Biochemist: One aromatic stands out at this site: a tyrosine on a helix otherwise crowded with charged side chains. The target is a rhodanese domain-containing protein from Pseudomonadota, and the binder is a nanobody. Both are numbered straight along the chain, not by an antibody scheme.
Target sequence: MKHFAAGAMLALFALGLPAQGLAGDVDPASVPEIKRSKLQLYLTPQDAYEIMRKDAAHTLFLDVRTRAEAMYVGMPTMADGLVPYVEHQELMTDWDERRHMYQLMANSDFLPEAESRLKAKGLTKADRVILICRSGDRSARAADLLANAGYTQVYSITDGFEGDAAKDGPQAGQRIVNGWKNAGLPWTYKLEKQKMYFPR
Starting nanobody: QVQLVESGGGLVQSGDSLRLSCTASGRPLSRLPMGWYRQAPGKRRELVADITRSGVTIYADSVKGRFTISRDNTKDTVYLQMNSLKPEDTAVYYCNADDVKILYEYWGKGTQVTVSS
That tyrosine is the target's Tyr49, with Glu50, Arg53 and Lys54 close by on the same helix. How solid is what we say about them?

Structural biologist: It is all computed. The structures are models, and every verdict on binding is a prediction drawn from how a modelled interface scores, not a measurement. The starting design has no pose the model trusts, so its contacts can't be described.

Biochemist: Begin in CDR1, with phenylalanine in place of Leu32.

Structural biologist: This mutant scores above the start, so Phe32 stays and this becomes the working design. The contacts don't say why. A trusted pose now exists, yet Phe32 itself has no lasting contact with the target.

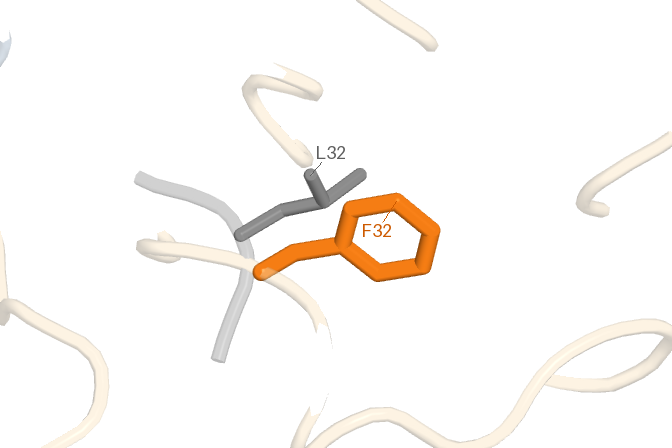
Phenylalanine in place of Leu32, with the old side chain gray and the new one orange; target residues are blue in these close-ups, but none is near enough to be drawn here. Only one of the repeated predictions is pictured each time, with dashes for its possible hydrogen bonds; the description keeps to bonds found in a majority of the models.

Biochemist: Next door in CDR1, what does methionine in place of Pro33 do?

Structural biologist: It scores below the working design, so Pro33 stays. Pro33 rests against the target's Glu50, and with methionine the model no longer settles on a reliable pose. Perhaps the longer, more flexible side chain doesn't fit while the rest of the binder is unchanged.

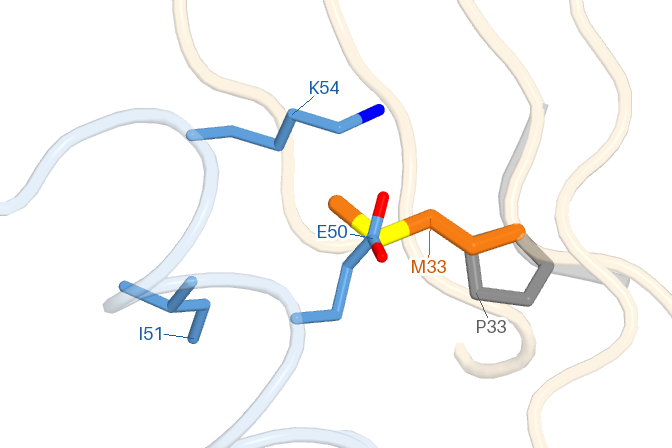
Methionine in place of Pro33, laid onto the earlier pose, near the target's Glu50, Ile51 and Lys54.

Biochemist: And leucine in place of Pro33?

Structural biologist: That mutant also scores below the working design and is dropped. Again the contact with the target's Glu50 can't be placed with confidence. Leucine is greasy and Glu50 is charged, which may be a poor match, though that is only an inference.

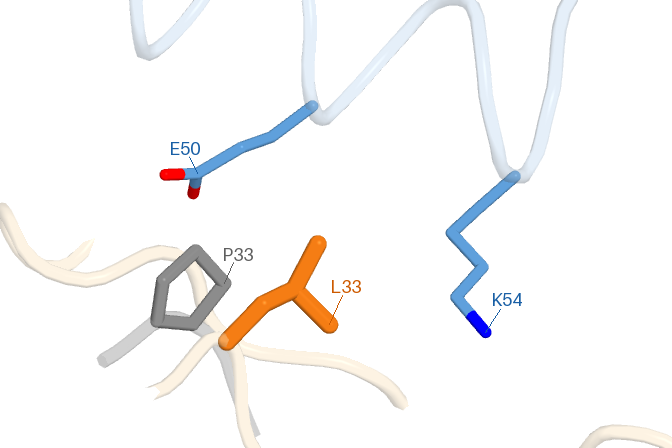
Leucine in place of Pro33, near the target's Glu50 and Lys54.

Biochemist: Now a pair: serine in place of Asp50 in CDR2, and threonine in place of Leu103 in CDR3.

Structural biologist: The pair scores far above the working design, and both mutations are carried forward. The binder's Asp50 pairs with the target's Lys54 but also sits near the target's Glu50, another negative charge. Ser50 keeps contact with Lys54 without that charge, and relief of the repulsion is a plausible reason for the gain. Leu103 gives up its packing on the target's Tyr49, and Thr103 only grazes Arg53. The whole pose shifts too: the binder's Arg53 gains a backbone hydrogen bond to the target's Glu50, and Thr52 gains a hydrogen bond to Asp47. Neither mutation can be credited alone.

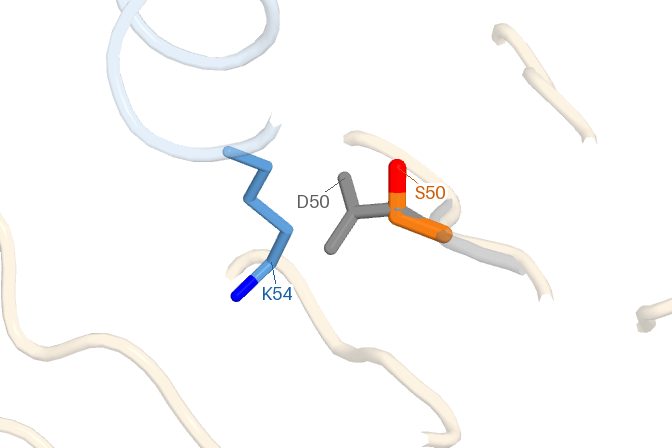
Serine in place of Asp50, with the old binder laid onto the new pose, near the target's Lys54.

Biochemist: Staying in CDR2, take leucine in place of Arg53 with glutamine in place of Ile58.

Structural biologist: This mutant falls far below the working design, and neither mutation is kept. The binder's Arg53 forms a salt bridge with the target's Glu50, besides packing on it and bonding through its backbone. Ile58 packs on the target's Ile51, Asp55 and Arg128. No dependable pose survives the change. Leucine can't replace the positive charge, which probably matters, but the glutamine may share the blame.

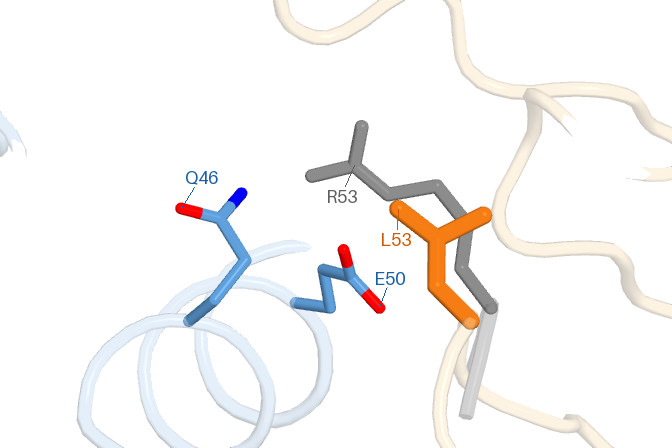
Leucine in place of the binder's Arg53, laid onto the earlier pose, near the target's Gln46 and Glu50.

Biochemist: What about tyrosine in place of Arg53, with leucine in place of Ile58?

Structural biologist: Also far below the working design, and set aside. The same salt bridge and packing are at stake, and the model again finds no pose it can stand behind. Tyrosine, too, lacks arginine's positive charge, so the likely reason is the same, though the leucine isn't cleared.

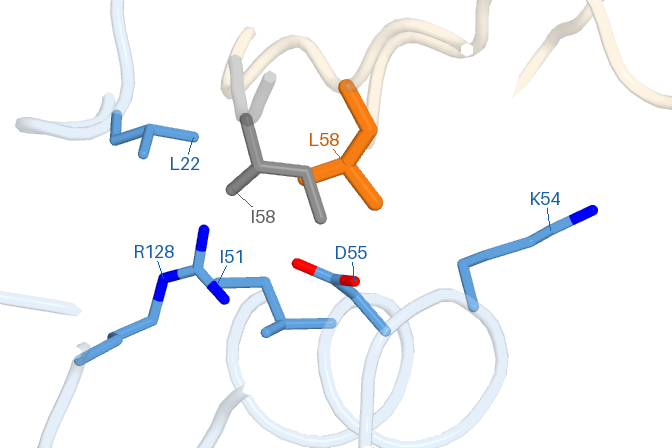
Leucine in place of Ile58, near the target's Leu22, Ile51, Lys54, Asp55 and Arg128.

Biochemist: Then two tyrosines: one in place of Ile58, one in place of Val100 in CDR3.

Structural biologist: The double mutant scores far below the working design, which stands. Ile58 covers the target's Ile51, while Val100 packs on Tyr49 and Arg53 of the target. With both replaced, neither contact can be placed reliably. Tyrosine is much bulkier than either residue, so crowding is a fair guess, but not one that can be pinned to either position.

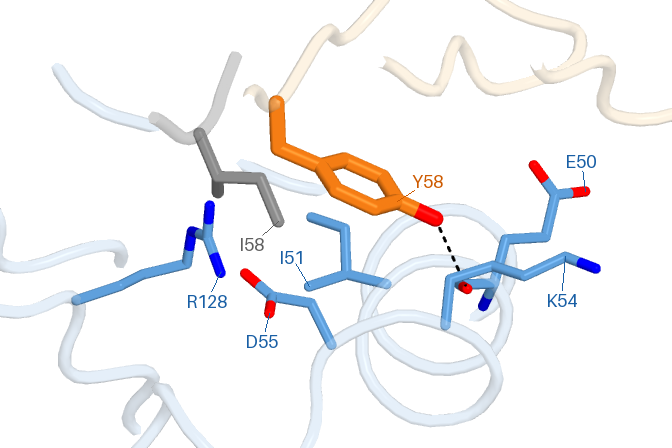
Tyrosine in place of Ile58, near the target's Glu50, Ile51, Lys54, Asp55 and Arg128.

Biochemist: Tyrosine again, in place of Thr57 in CDR2 and Asn96 in CDR3?

Structural biologist: Far below the working design, so both residues stay as they were. Thr57 has no steady contact to lose, whereas Asn96 hydrogen-bonds to the target's Lys54. The modelled pose becomes unreliable. Added bulk may be the trouble, but the pairing hides which tyrosine matters more.

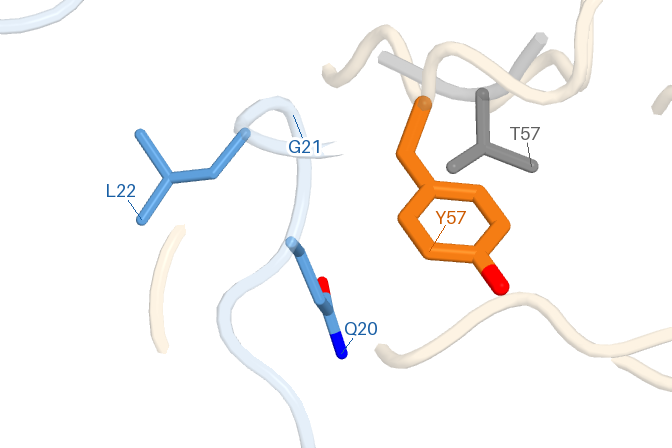
Tyrosine in place of Thr57, near the target's Gln20, Gly21 and Leu22.

Biochemist: In CDR3, consider arginine in place of Val100 together with glutamine in place of Glu105.

Structural biologist: That mutant lands far below the working design and is discarded. Val100 lies against the target's Tyr49 and Arg53, and Glu105 sits at the edge of Lys54. One mutation adds a positive charge and the other removes a negative one, both beside a positive stretch of the target. That could explain the lost pose, without showing which change does more.

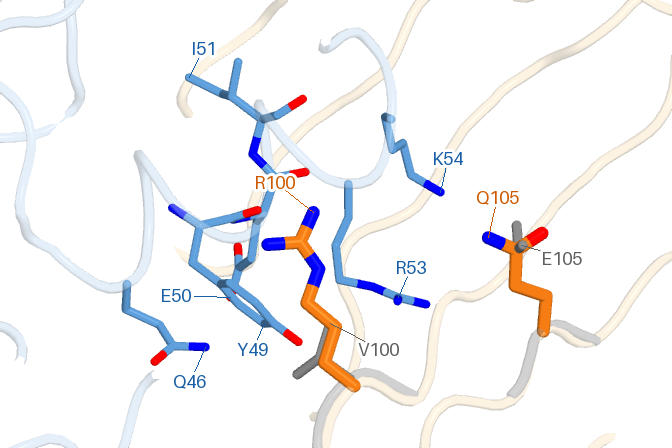
Arginine in place of Val100 and glutamine in place of Glu105, laid onto the earlier pose, near the target's Tyr49, Arg53 and Lys54.

Biochemist: Back to CDR2: aspartate in place of Ser54, asparagine in place of Thr57.

Structural biologist: Scored far below the working design, this pair isn't kept. The binder's Ser54 hydrogen-bonds to the target's Asp47, and an aspartate there would set two negative charges close together. Repulsion is the likely reason no firm pose remains. Thr57 touches nothing steadily, though its replacement can't be ruled out as a contributor.

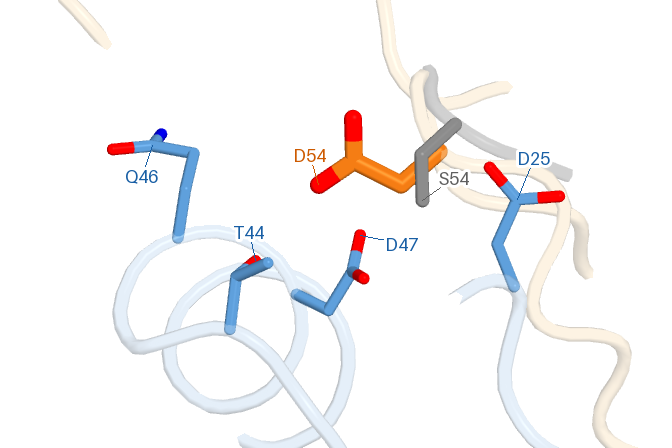
Aspartate in place of Ser54, laid onto the earlier pose, near the target's Asp25, Thr44, Gln46 and Asp47.

Biochemist: Try methionine in place of Pro33 once more, now with glycine in place of Ser50.

Structural biologist: This mutant scores above the working design, so Met33 and Gly50 are both carried forward. Met33 packs on the target's Glu50 and Lys54, where Pro33 reached only Glu50. Gly50 gives up Ser50's contact with Lys54. In the shifted pose, the binder's Tyr37 now packs on Lys54 and Asp98 forms a salt bridge with it, while Ile58 loses its contact with Asp55. The smaller glycine may make room for methionine, which did poorly when residue 50 was aspartate, but Gly50 hasn't been tried without Met33.

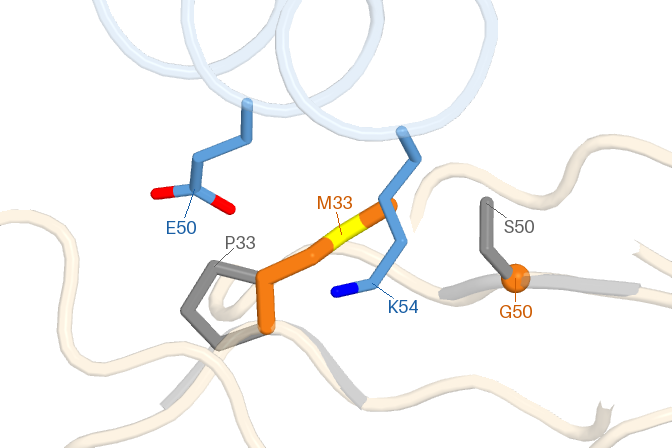
Methionine in place of Pro33 and glycine in place of Ser50, with the old binder laid onto the new pose, near the target's Glu50 and Lys54.

Biochemist: How does tryptophan in place of Ile58 fare, with glutamate in place of Asp98?

Structural biologist: Far below the working design, so Ile58 and Asp98 remain. Glu98 keeps the salt bridges to the target's Arg53 and Lys54. Trp58 still packs on Ile51 and adds Lys54 and Asp55, but loses Arg128. Around them the pose moves, and the binder's Tyr37 and Leu47 come away from Lys54. Tryptophan's size may force that shift, but the contacts listed don't fully account for so large a drop.

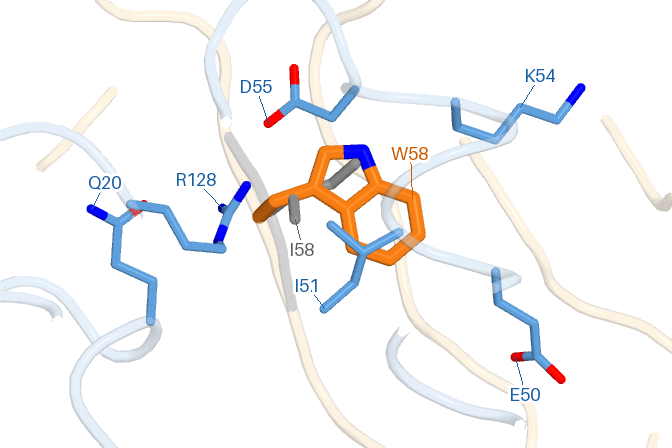
Tryptophan in place of Ile58, with the old binder laid onto the new pose, near the target's Ile51, Lys54, Asp55 and Arg128.

Biochemist: Alanine in place of Gly55, paired with leucine in place of Ile58?

Structural biologist: It scores below the working design, and neither mutation is adopted. Gly55 and the target's Ala23 share a hydrogen bond, backbone to backbone. Ala55 only brushes that loop, and the bond is gone. Leu58 still packs on Ile51, swapping Arg128 for Asp55. Even a small side chain at 55 may disturb the close approach, though the leucine could contribute.

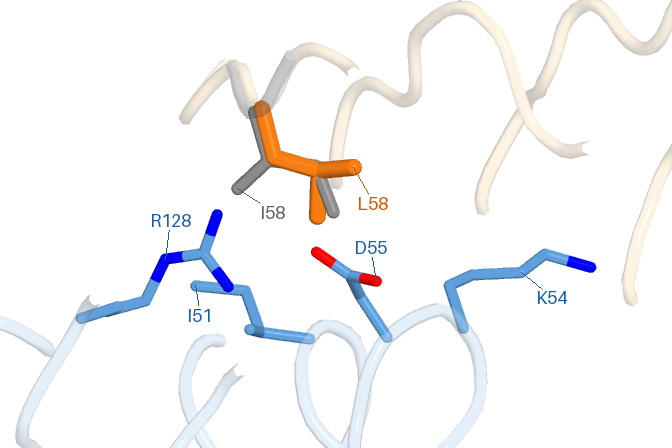
Leucine in place of Ile58, near the target's Ile51, Lys54, Asp55 and Arg128.

Biochemist: Then leucine in place of Gly55, on its own.

Structural biologist: Below the working design again, and here nothing else changes. Leu55 packs on the target's Ala23, but the backbone hydrogen bond disappears. The new packing apparently doesn't make up for it.

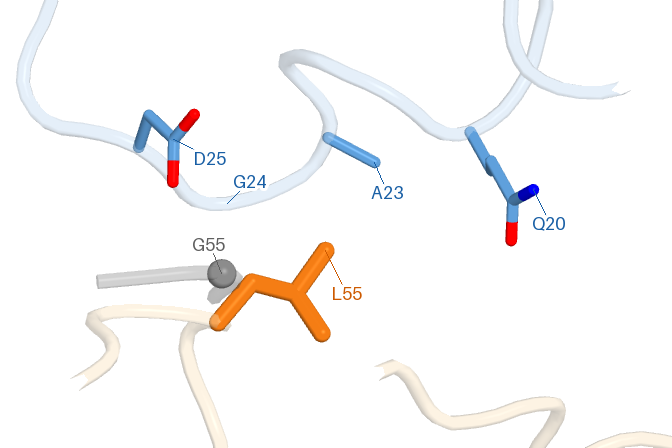
Leucine in place of Gly55, near the target's Gln20, Ala23, Gly24 and Asp25.

Biochemist: In CDR1, valine in place of Arg27 and asparagine in place of Met33?

Structural biologist: This one is far below the working design, so Arg27 and Met33 stay. Arg27 makes no steady contact, while Met33 packs on the target's Glu50 and Lys54. Asparagine is shorter and more polar, so it probably packs less well, but the loss of a trusted pose can't be laid on it alone.

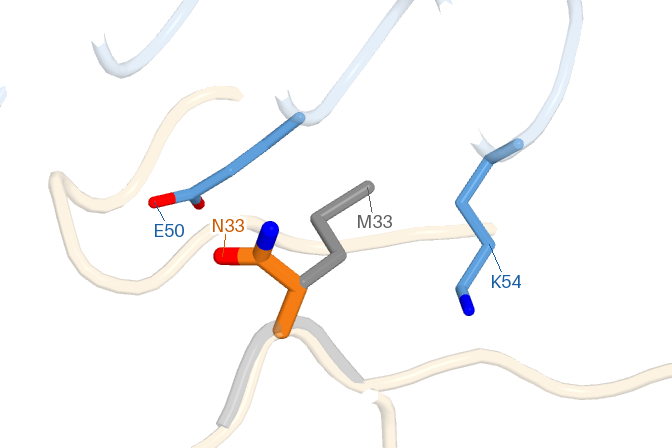
Asparagine in place of Met33, laid onto the earlier pose, near the target's Glu50 and Lys54.

Biochemist: And arginine in place of Gly35, with histidine in place of Ser54?

Structural biologist: Far below the working design, and not kept. Gly35 just skims the target's Lys54, and Ser54 hydrogen-bonds to Asp47. Neither is reliably placed afterwards. Both newcomers are much larger than what they replace, so crowding is plausible, with no way to divide the blame.

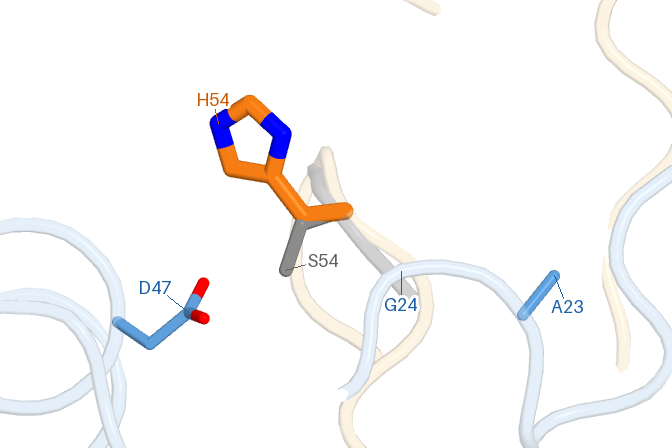
Histidine in place of Ser54, laid onto the earlier pose, near the target's Ala23, Gly24 and Asp47.

Biochemist: Which design is best overall?

Structural biologist: The one with Met33 and Gly50, which also carries Phe32 and Thr103. It scores far above the start, with a confident modelled interface.
Best design: QVQLVESGGGLVQSGDSLRLSCTASGRPLSRFMMGWYRQAPGKRRELVAGITRSGVTIYADSVKGRFTISRDNTKDTVYLQMNSLKPEDTAVYYCNADDVKITYEYWGKGTQVTVSS

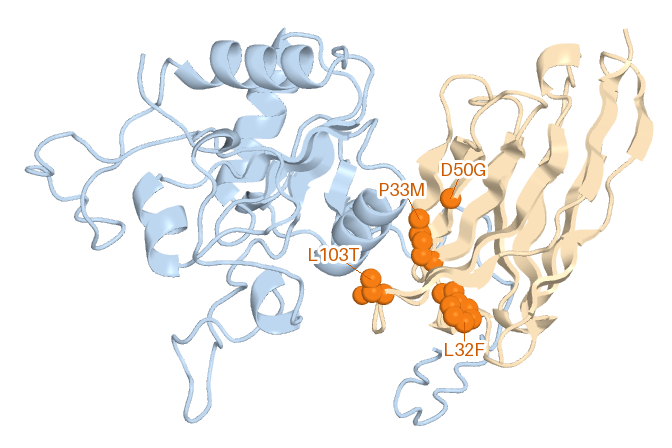
The whole complex, with the target pale blue, the binder pale orange, and the side chains that differ from the start shown as orange spheres.

Biochemist: So what does this target want from a binder?

Structural biologist: The predictions favor matching its charges. The target's Glu50 wants a positive partner, the binder's Arg53, and both neutral replacements fall far short, though always alongside a change at Ile58. Arg53 and Lys54 of the target want negative partners: Asp98 reaches both, and Glu105 pairs with Lys54. Asn96 adds a hydrogen bond to Lys54.

Between those charges, the favored side chains are modest and nonpolar. Val100 lies against Tyr49 and Arg53, and Ile58 covers Ile51 and Arg128. No replacement tried at either position helps, though none is tested alone. Met33 suits Glu50 and Lys54 when residue 50 is glycine.

Where the binder comes close, small is favored. Ser54 bonds to the target's Asp47, and Gly55 meets Ala23 backbone to backbone; leucine at 55 scores lower even by itself. What to avoid, then, is a negative charge facing Glu50 or Asp47, a positive one beside Arg53 or Lys54, and bulk at tight positions. Most of these lessons rest on paired mutations, so they are best held as leads.